# Designing a minibinder against a PAAR domain-containing protein

The target was a PAAR domain-containing protein from the Rhizobium/Agrobacterium group.

Target sequence: MPQPVSLKGHQHKCPVHDHEGGPITATQQSFVTVNGVAIATVGDVCVCTGIPTDDQIAEGSTLAFVEGKKIARLNDKCAHGGEIVEGITWIKFD

Starting binder sequence: DRELKKEIKRKALEFAQSKREFSEEELEEVKKIAEELLPILARESSKKAEAFRETMENLSEEAKNMSLSEAVRIFAAVILAFLGNKN

In silico complex, binder last:
């Protein structure tokens, strides 16, 4: 099922106690953008804001890539076991 | 097809990275680039080509609600996303 593409600054939630989720803060590429904001990919950093620590995007599109990395989407899994909770509803990838 | 994909990528990057205003001419140009990409994707994977076609159709409908410049850049971003290689 296609899911909205996620961008730098979009939020993830984290199920680990005291981590509290937070935004995608560092993207591996900055040239493919939506309104000047970089598209996120697997391996990008999303921080937890409670106990400050880095999470990483672990899942992405099976069909769409930037620089050989899967494009990240709403509901894609993060390494700590949570998921991305924001996306651009008018741009969706499988 | 490697040389065709390189040229398509070059054109799409120009649109995706540009801050200038675009007109209907650029919108038609980026749609033409998508049409050039479709048969290349079909030769690689019919599933990927179908996903691209569906994505472009959905985006074309949503483009009616956006500025020309925004539409051009988003079309270009989608082209680049489907040009990317899995490693």
């Amino acid at each position: 099922m296609p899911q909205p593409v996620s961008l730098k600054g979009h939020q993830h939630k984290c199920p680990v106690h005291d981590h509290e989720g937070g935004p995608i803060t560092a993207t591996q590429q900055s040239f493919v953008t939506v309104n000047g904001v970089a598209i996120a990919t697997v391996g990008d950093v999303c921080v937890c804001t409670g106990i400050p620590t880095d999470d990483q995007i672990a899942e992405g599109s099976t069909l769409a890539f930037v620089e050989g990395k899967k494009i990240a989407r709403l509901n894609d899994k993060c390494a700590h076991g949570g998921e991305i909770v924001e996306g651009i509803t008018w741009i969706k990838f499988d | 097809d490697r040389e065709l994909k390189k040229e398509i990528k070059r054109k799409a990057l120009e649109f995706a990275q540009s801050k200038r205003e675009f007109s209907e001419e650029e919108l038609e140009e980026v749609k033409k680039i998508a049409e050039e990409l479709l048969p290349i994707l079909a030769r690689e994977s019919s599933k990927k080509a179908e996903a691209f076609r569906e994505t472009m159709e959905n985006l074309s409908e949503e483009a009616k609600n956006m500025s020309l410049s925004e539409a051009v850049r988003i079309f270009a971003a989608v082209i680049l996303a489907f040009l990317g290689n899995k490693n």

Every structure and binding outcome here was computed, and none was measured.

## Gln17Trp

Gln17, in the binder's first helix, had no assignable contacts because the starting design could not be placed reliably on the target. Computationally, the binder carrying Gln17Trp bound less favorably than the starting design. Its placement remained uncertain, so contacts could not explain the decline.

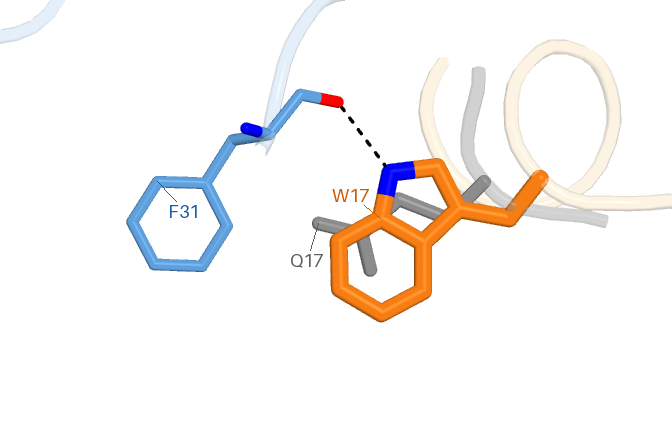
Gln17Trp near the target's Phe31, with the old side chain in gray, the new one in orange and target residues in blue. The close-ups each come from a single predicted structure, whose polar contacts are dashed; some don't hold up in repeat predictions, and the text doesn't count them.

## Glu62Val

The binder's Glu62, in helix 3, likewise had no known partner. According to the prediction, replacing its acidic side chain with valine made the binder worse at holding the target. Again no trustworthy arrangement emerged to suggest why.

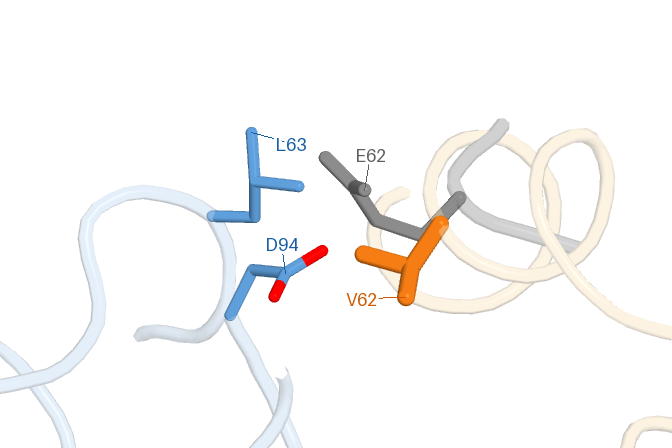
Glu62Val with the target's Leu63 and Asp94, the old binder superimposed on the new pose.

## Leu13Val

This change shortened Leu13, a helix 1 residue whose contacts were also undefined. Relative to the starting design, Leu13Val seemed to leave predicted complex formation unaffected. Valine lay against the target's Phe31, but that nonpolar contact brought no clear gain, and the change was not kept.

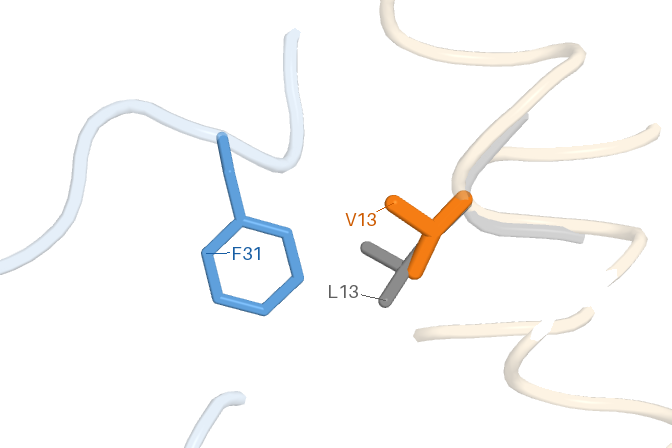
Leu13Val beside the target's Phe31.

## Leu59Phe

Leu59, in the binder's helix 3, had no established contacts either. With an aromatic ring in its place, the binder was computed to bind less favorably than the starting design. The complex stayed ill-defined, leaving the cause open.

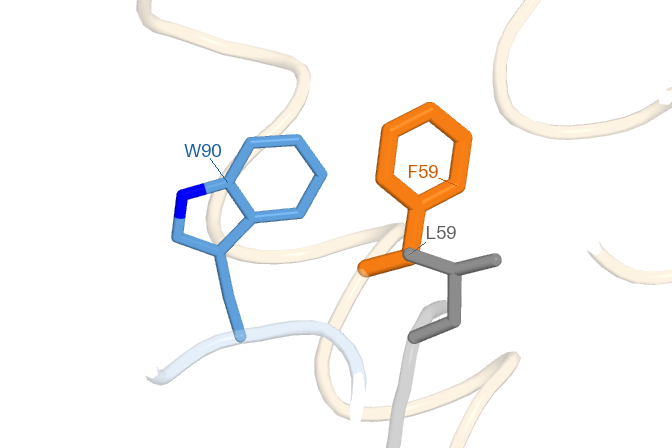
Leu59Phe near the target's Trp90.

## Leu59Val

The same unplaced leucine was next exchanged for the shorter valine. According to the prediction, Leu59Val made the binder far better at holding the target. The binder now took a defined position, with Val59 lightly touching the target's Trp90 and Ile91. Such light contact suggested that the benefit came from removing bulk, which may have let the helix settle against this hydrophobic patch. This became the best design so far.

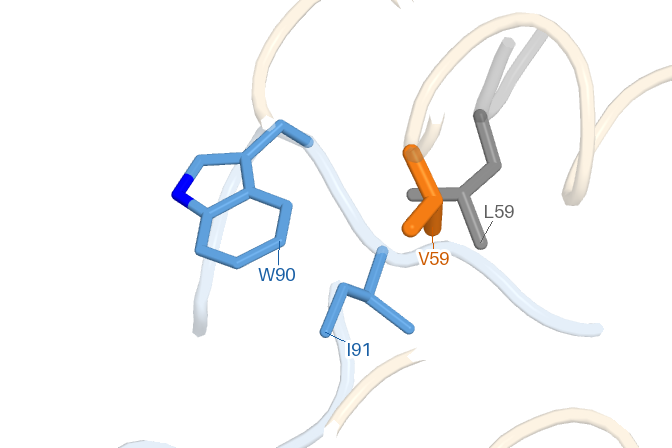
Leu59Val beside the target's Trp90 and Ile91.

## Lys48Met

The binder's Lys48, in helix 3, grazed the target's Leu63. Relative to the best design so far, Lys48Met seemed to strongly disfavor predicted complex formation. The binder lost its defined placement. Methionine might have been expected to suit a leucine neighbor, and the faint original contact did not explain the loss.

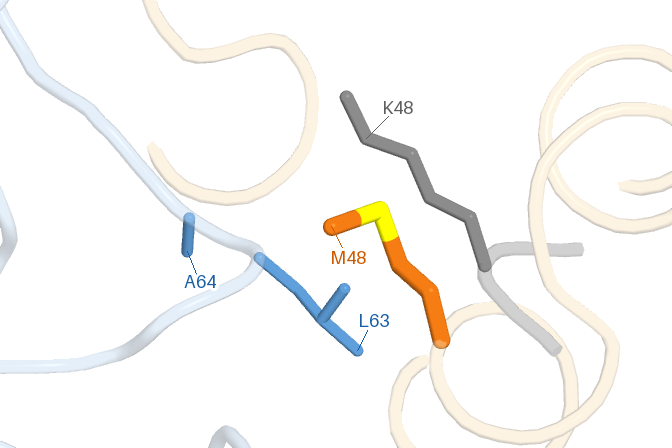
Lys48Met near the target's Leu63 and Ala64.

## Gly84Phe

Gly84, in the loop after the binder's helix 4, just reached the target's Phe65. Computationally, the binder carrying Gly84Phe bound far less favorably than the best design so far. It could no longer be docked with certainty. The ring may have lacked room, or the loop may have needed a backbone conformation that glycine adopts most easily.

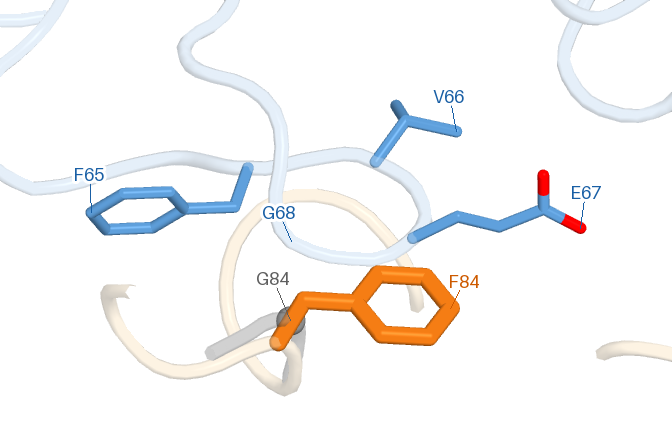
Gly84Phe near the target's Phe65, Val66, Glu67 and Gly68.

## Ala77Pro

The binder's Ala77, in helix 4, made light contact with the target's Val32 and Thr33. Proline here was predicted to make the binder far worse at holding the target, and no reliable complex remained. Proline lacks the amide hydrogen needed for helical hydrogen bonding, so it probably distorted a helix facing the target.

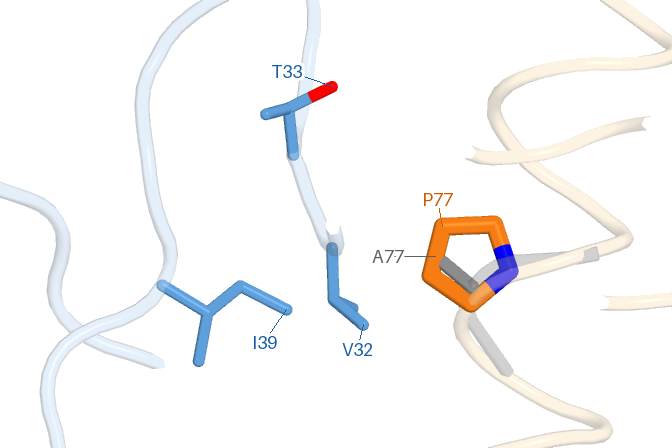
Ala77Pro superimposed on the earlier design's pose, with the target's Val32, Thr33 and Ile39.

## Val59Tyr

The binder's Val59 sat at the edge of the target's Trp90 and Ile91. Relative to the best design so far, Val59Tyr appeared to strongly disfavor the modelled complex. The placement became uncertain again. Leucine, phenylalanine and tyrosine had now all left the binder unplaced, suggesting that this site had room only for something as compact as valine.

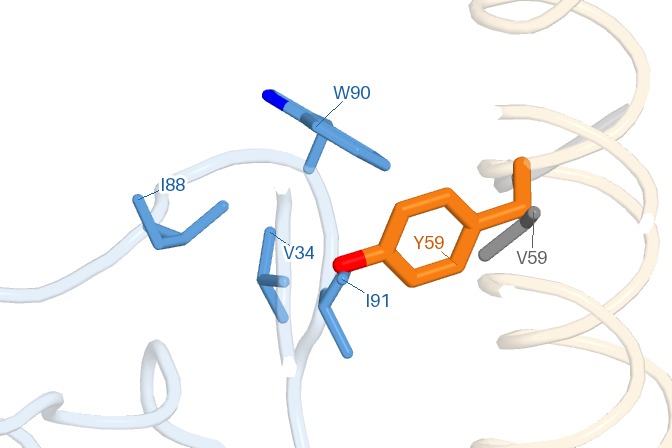
Val59Tyr superimposed on the earlier design's pose, with the target's Val34, Ile88, Trp90 and Ile91.

## Leu80Ile

Leu80, in the binder's helix 4, rested against the target's Val32. Computationally, the binder carrying Leu80Ile bound more favorably than the best design so far. Isoleucine kept the same partner. The two residues are isomers, so the gain probably reflected shape, with branching nearer the backbone fitting Val32 better. The change was carried forward alongside Leu59Val.

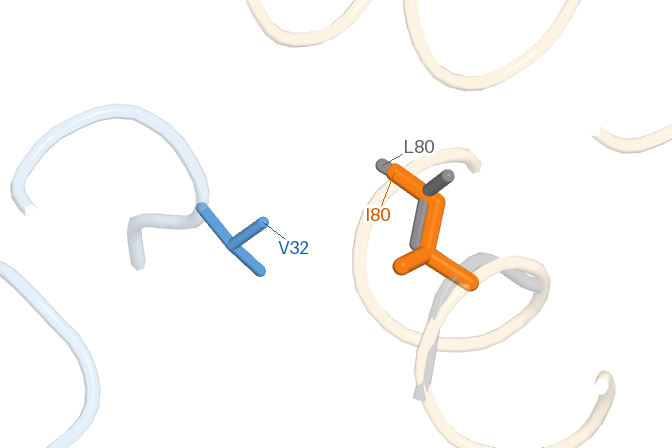
Leu80Ile beside the target's Val32.

## Phe82Tyr

The binder's Phe82, also in helix 4, leaned on the target's Phe93. According to the prediction, Phe82Tyr made the binder worse at holding the target. Tyrosine still met Phe93, and the binder's Lys48 now packed against the target's Leu63. The added hydroxyl may have been too bulky or too polar for this nonpolar site.

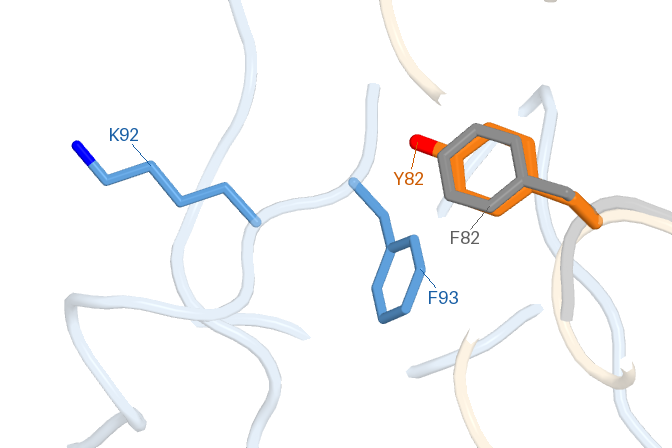
Phe82Tyr beside the target's Lys92 and Phe93.

## Phe82Ile

The same phenylalanine, lying against the target's Phe93, was then changed to isoleucine. Relative to the best design so far, Phe82Ile seemed to favor predicted complex formation. Ile82 retained the contact, while the binder's Thr55 came to rest on the target's Ile91. Together with the tyrosine result, this suggested that a smaller hydrophobic side chain allowed closer seating. The change was kept.

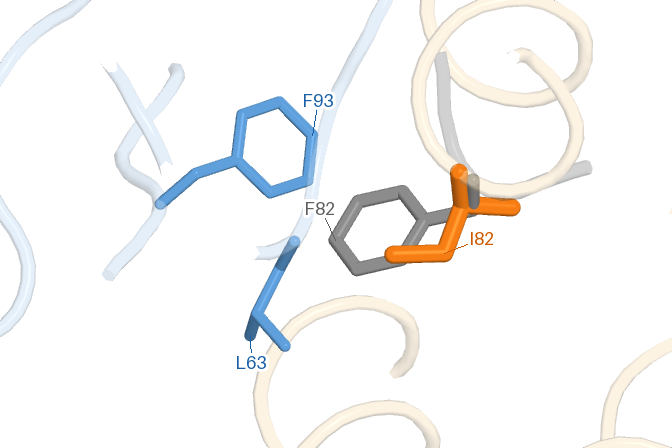
Phe82Ile beside the target's Leu63 and Phe93.

## Ala77Met

The binder's Ala77 still only brushed the target's Val32 and Thr33. With methionine there, computed binding was far less favorable than for the best design so far. Met77 reached the target's Val32, Ile39 and Ile91, but the binder's Val59 lost its packing against Ile91. The long side chain may have wedged the surfaces apart. With proline also unfavorable, the site appeared to need a small, helix-forming residue.

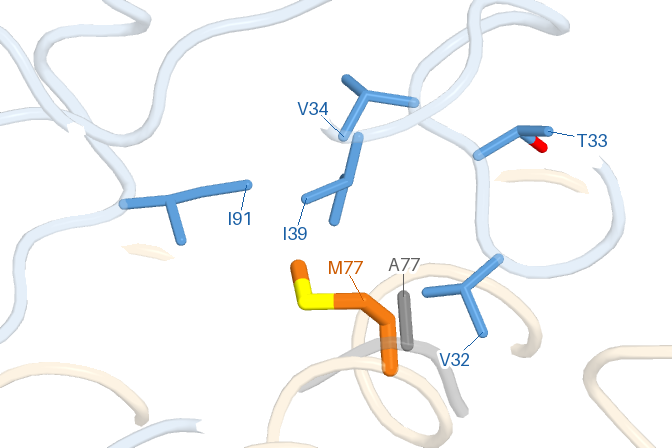
Ala77Met among the target's Val32, Thr33, Val34, Ile39 and Ile91.

## Asn58Val

Asn58, in the binder's helix 3, lay against the target's Trp90. According to the prediction, Asn58Val made the binder far worse at holding the target. Valine touched the same tryptophan, so the contacts did not account for the drop. A more hydrophobic neighbor for the ring was evidently not sufficient.

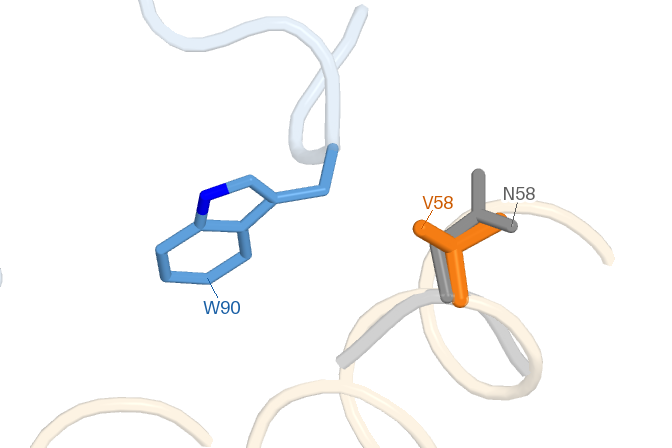
Asn58Val beside the target's Trp90.

## Ala51Gln

The binder's Ala51, in helix 3, came just within reach of the target's Leu63 and Phe93. Relative to the best design so far, Ala51Gln appeared to favor the modelled complex. Glutamine packed against the target's Pro2 and Asp94 and hydrogen-bonded to both the backbone and side chain of Asp94. These polar interactions probably outweighed a lost contact between the binder's Asn85 and the target's Phe65. The change was carried forward.

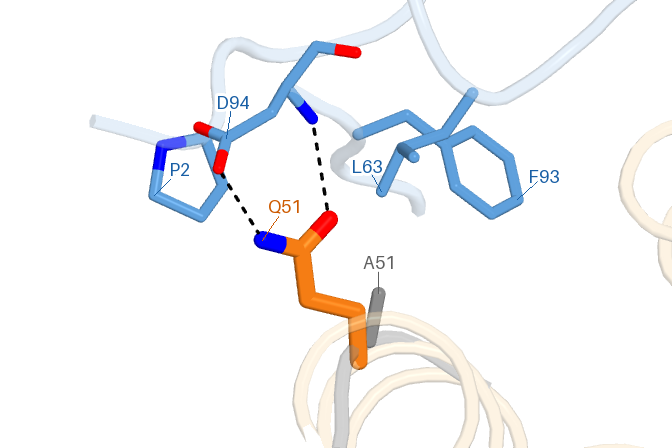
Ala51Gln among the target's Pro2, Leu63, Phe93 and Asp94.

## Glu62Lys

By now the binder's Glu62 rested on the target's Trp90. Computationally, the binder carrying Glu62Lys bound comparably to the best design so far. Lysine also lay on Trp90, and the binder's Asn85 regained the target's Phe65. A long side chain may have mattered more than the sign of its charge, consistent with valine's poorer showing in the starting design. Glutamate was retained.

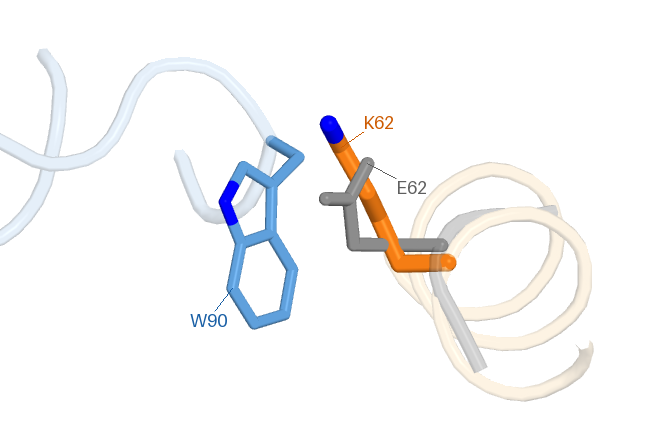
Glu62Lys beside the target's Trp90.

## Val78Leu

Val78, in the binder's helix 4, contacted the target's Ile91. According to the prediction, Val78Leu made the binder no better or worse at holding the target. Leucine reached both Ile91 and the target's Phe93, and the binder's Asn85 again met the target's Phe65. However, the binder's Ala81 lost its packing on Phe93, so the gains and loss may have cancelled. Valine was retained.

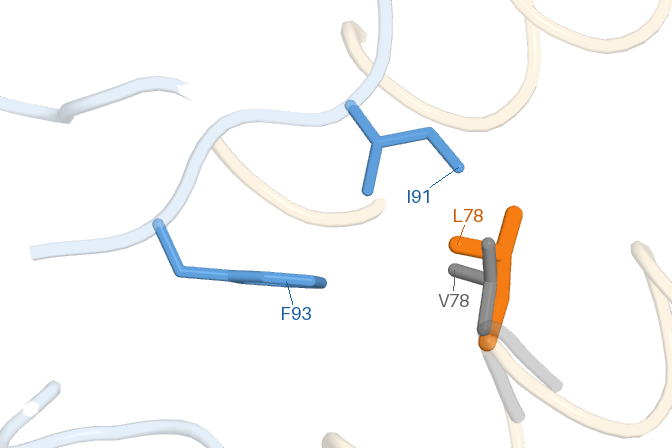
Val78Leu beside the target's Ile91 and Phe93.

## The final design

The best design overall carried Ala51Gln + Leu59Val + Leu80Ile + Phe82Ile. It was predicted to bind far better than the starting design, with a confidently modelled interface.

Final binder sequence: DRELKKEIKRKALEFAQSKREFSEEELEEVKKIAEELLPILARESSKKAEQFRETMENVSEEAKNMSLSEAVRIFAAVIIAILGNKN

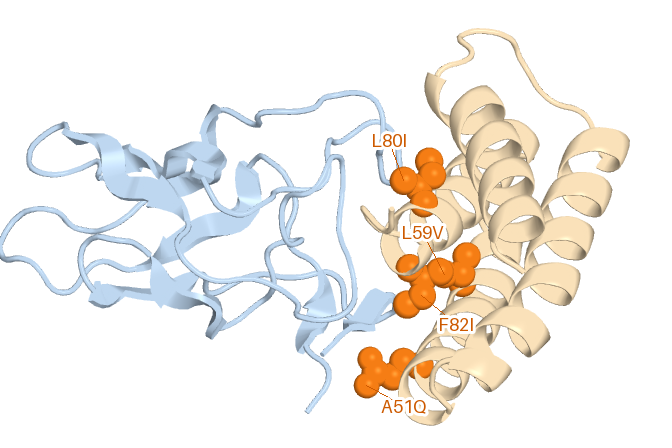
The whole final complex, with the target in pale blue, the binder in pale orange and side chains that differ from the start as orange spheres.

## What this target wants from a binder

The predictions favor a closely fitted, mainly hydrophobic surface on binder helices 3 and 4, laid over the target's Trp90, Ile91 and Phe93. Binder residues Asn58, Val59, Glu62, Met66 and Ile74 surrounded Trp90. The binder's Thr55, Val59 and Val78 covered Ile91, while its Ala81 and Ile82 met Phe93. On a second patch, the target's Phe31 received the binder's Leu13 and Gln17, and the target's Val32 and Val34 received the binder's Ile80 and Ile74, respectively.

Polar contacts completed the modelled interface. The target's Asp94 formed a salt bridge with the binder's Lys47 and hydrogen bonds with its Gln51. The binder's Thr55 hydrogen-bonded to the backbone of the target's Lys92, and its Ala81 made a backbone-to-backbone hydrogen bond with the target's Phe65.

On the binder, the predictions favor β-branched hydrophobic side chains at 59 (valine) and at 80 and 82 (isoleucine), with a long hydrogen-bonding side chain such as glutamine at 51. They support keeping Lys48, Asn58, Ala77 and Gly84, and they tolerate either charge at 62 and leucine at 78. They disfavor aromatic rings at 59, 82 and 84, proline or methionine at 77, and the hydrophobic replacements tried at 48 and 58.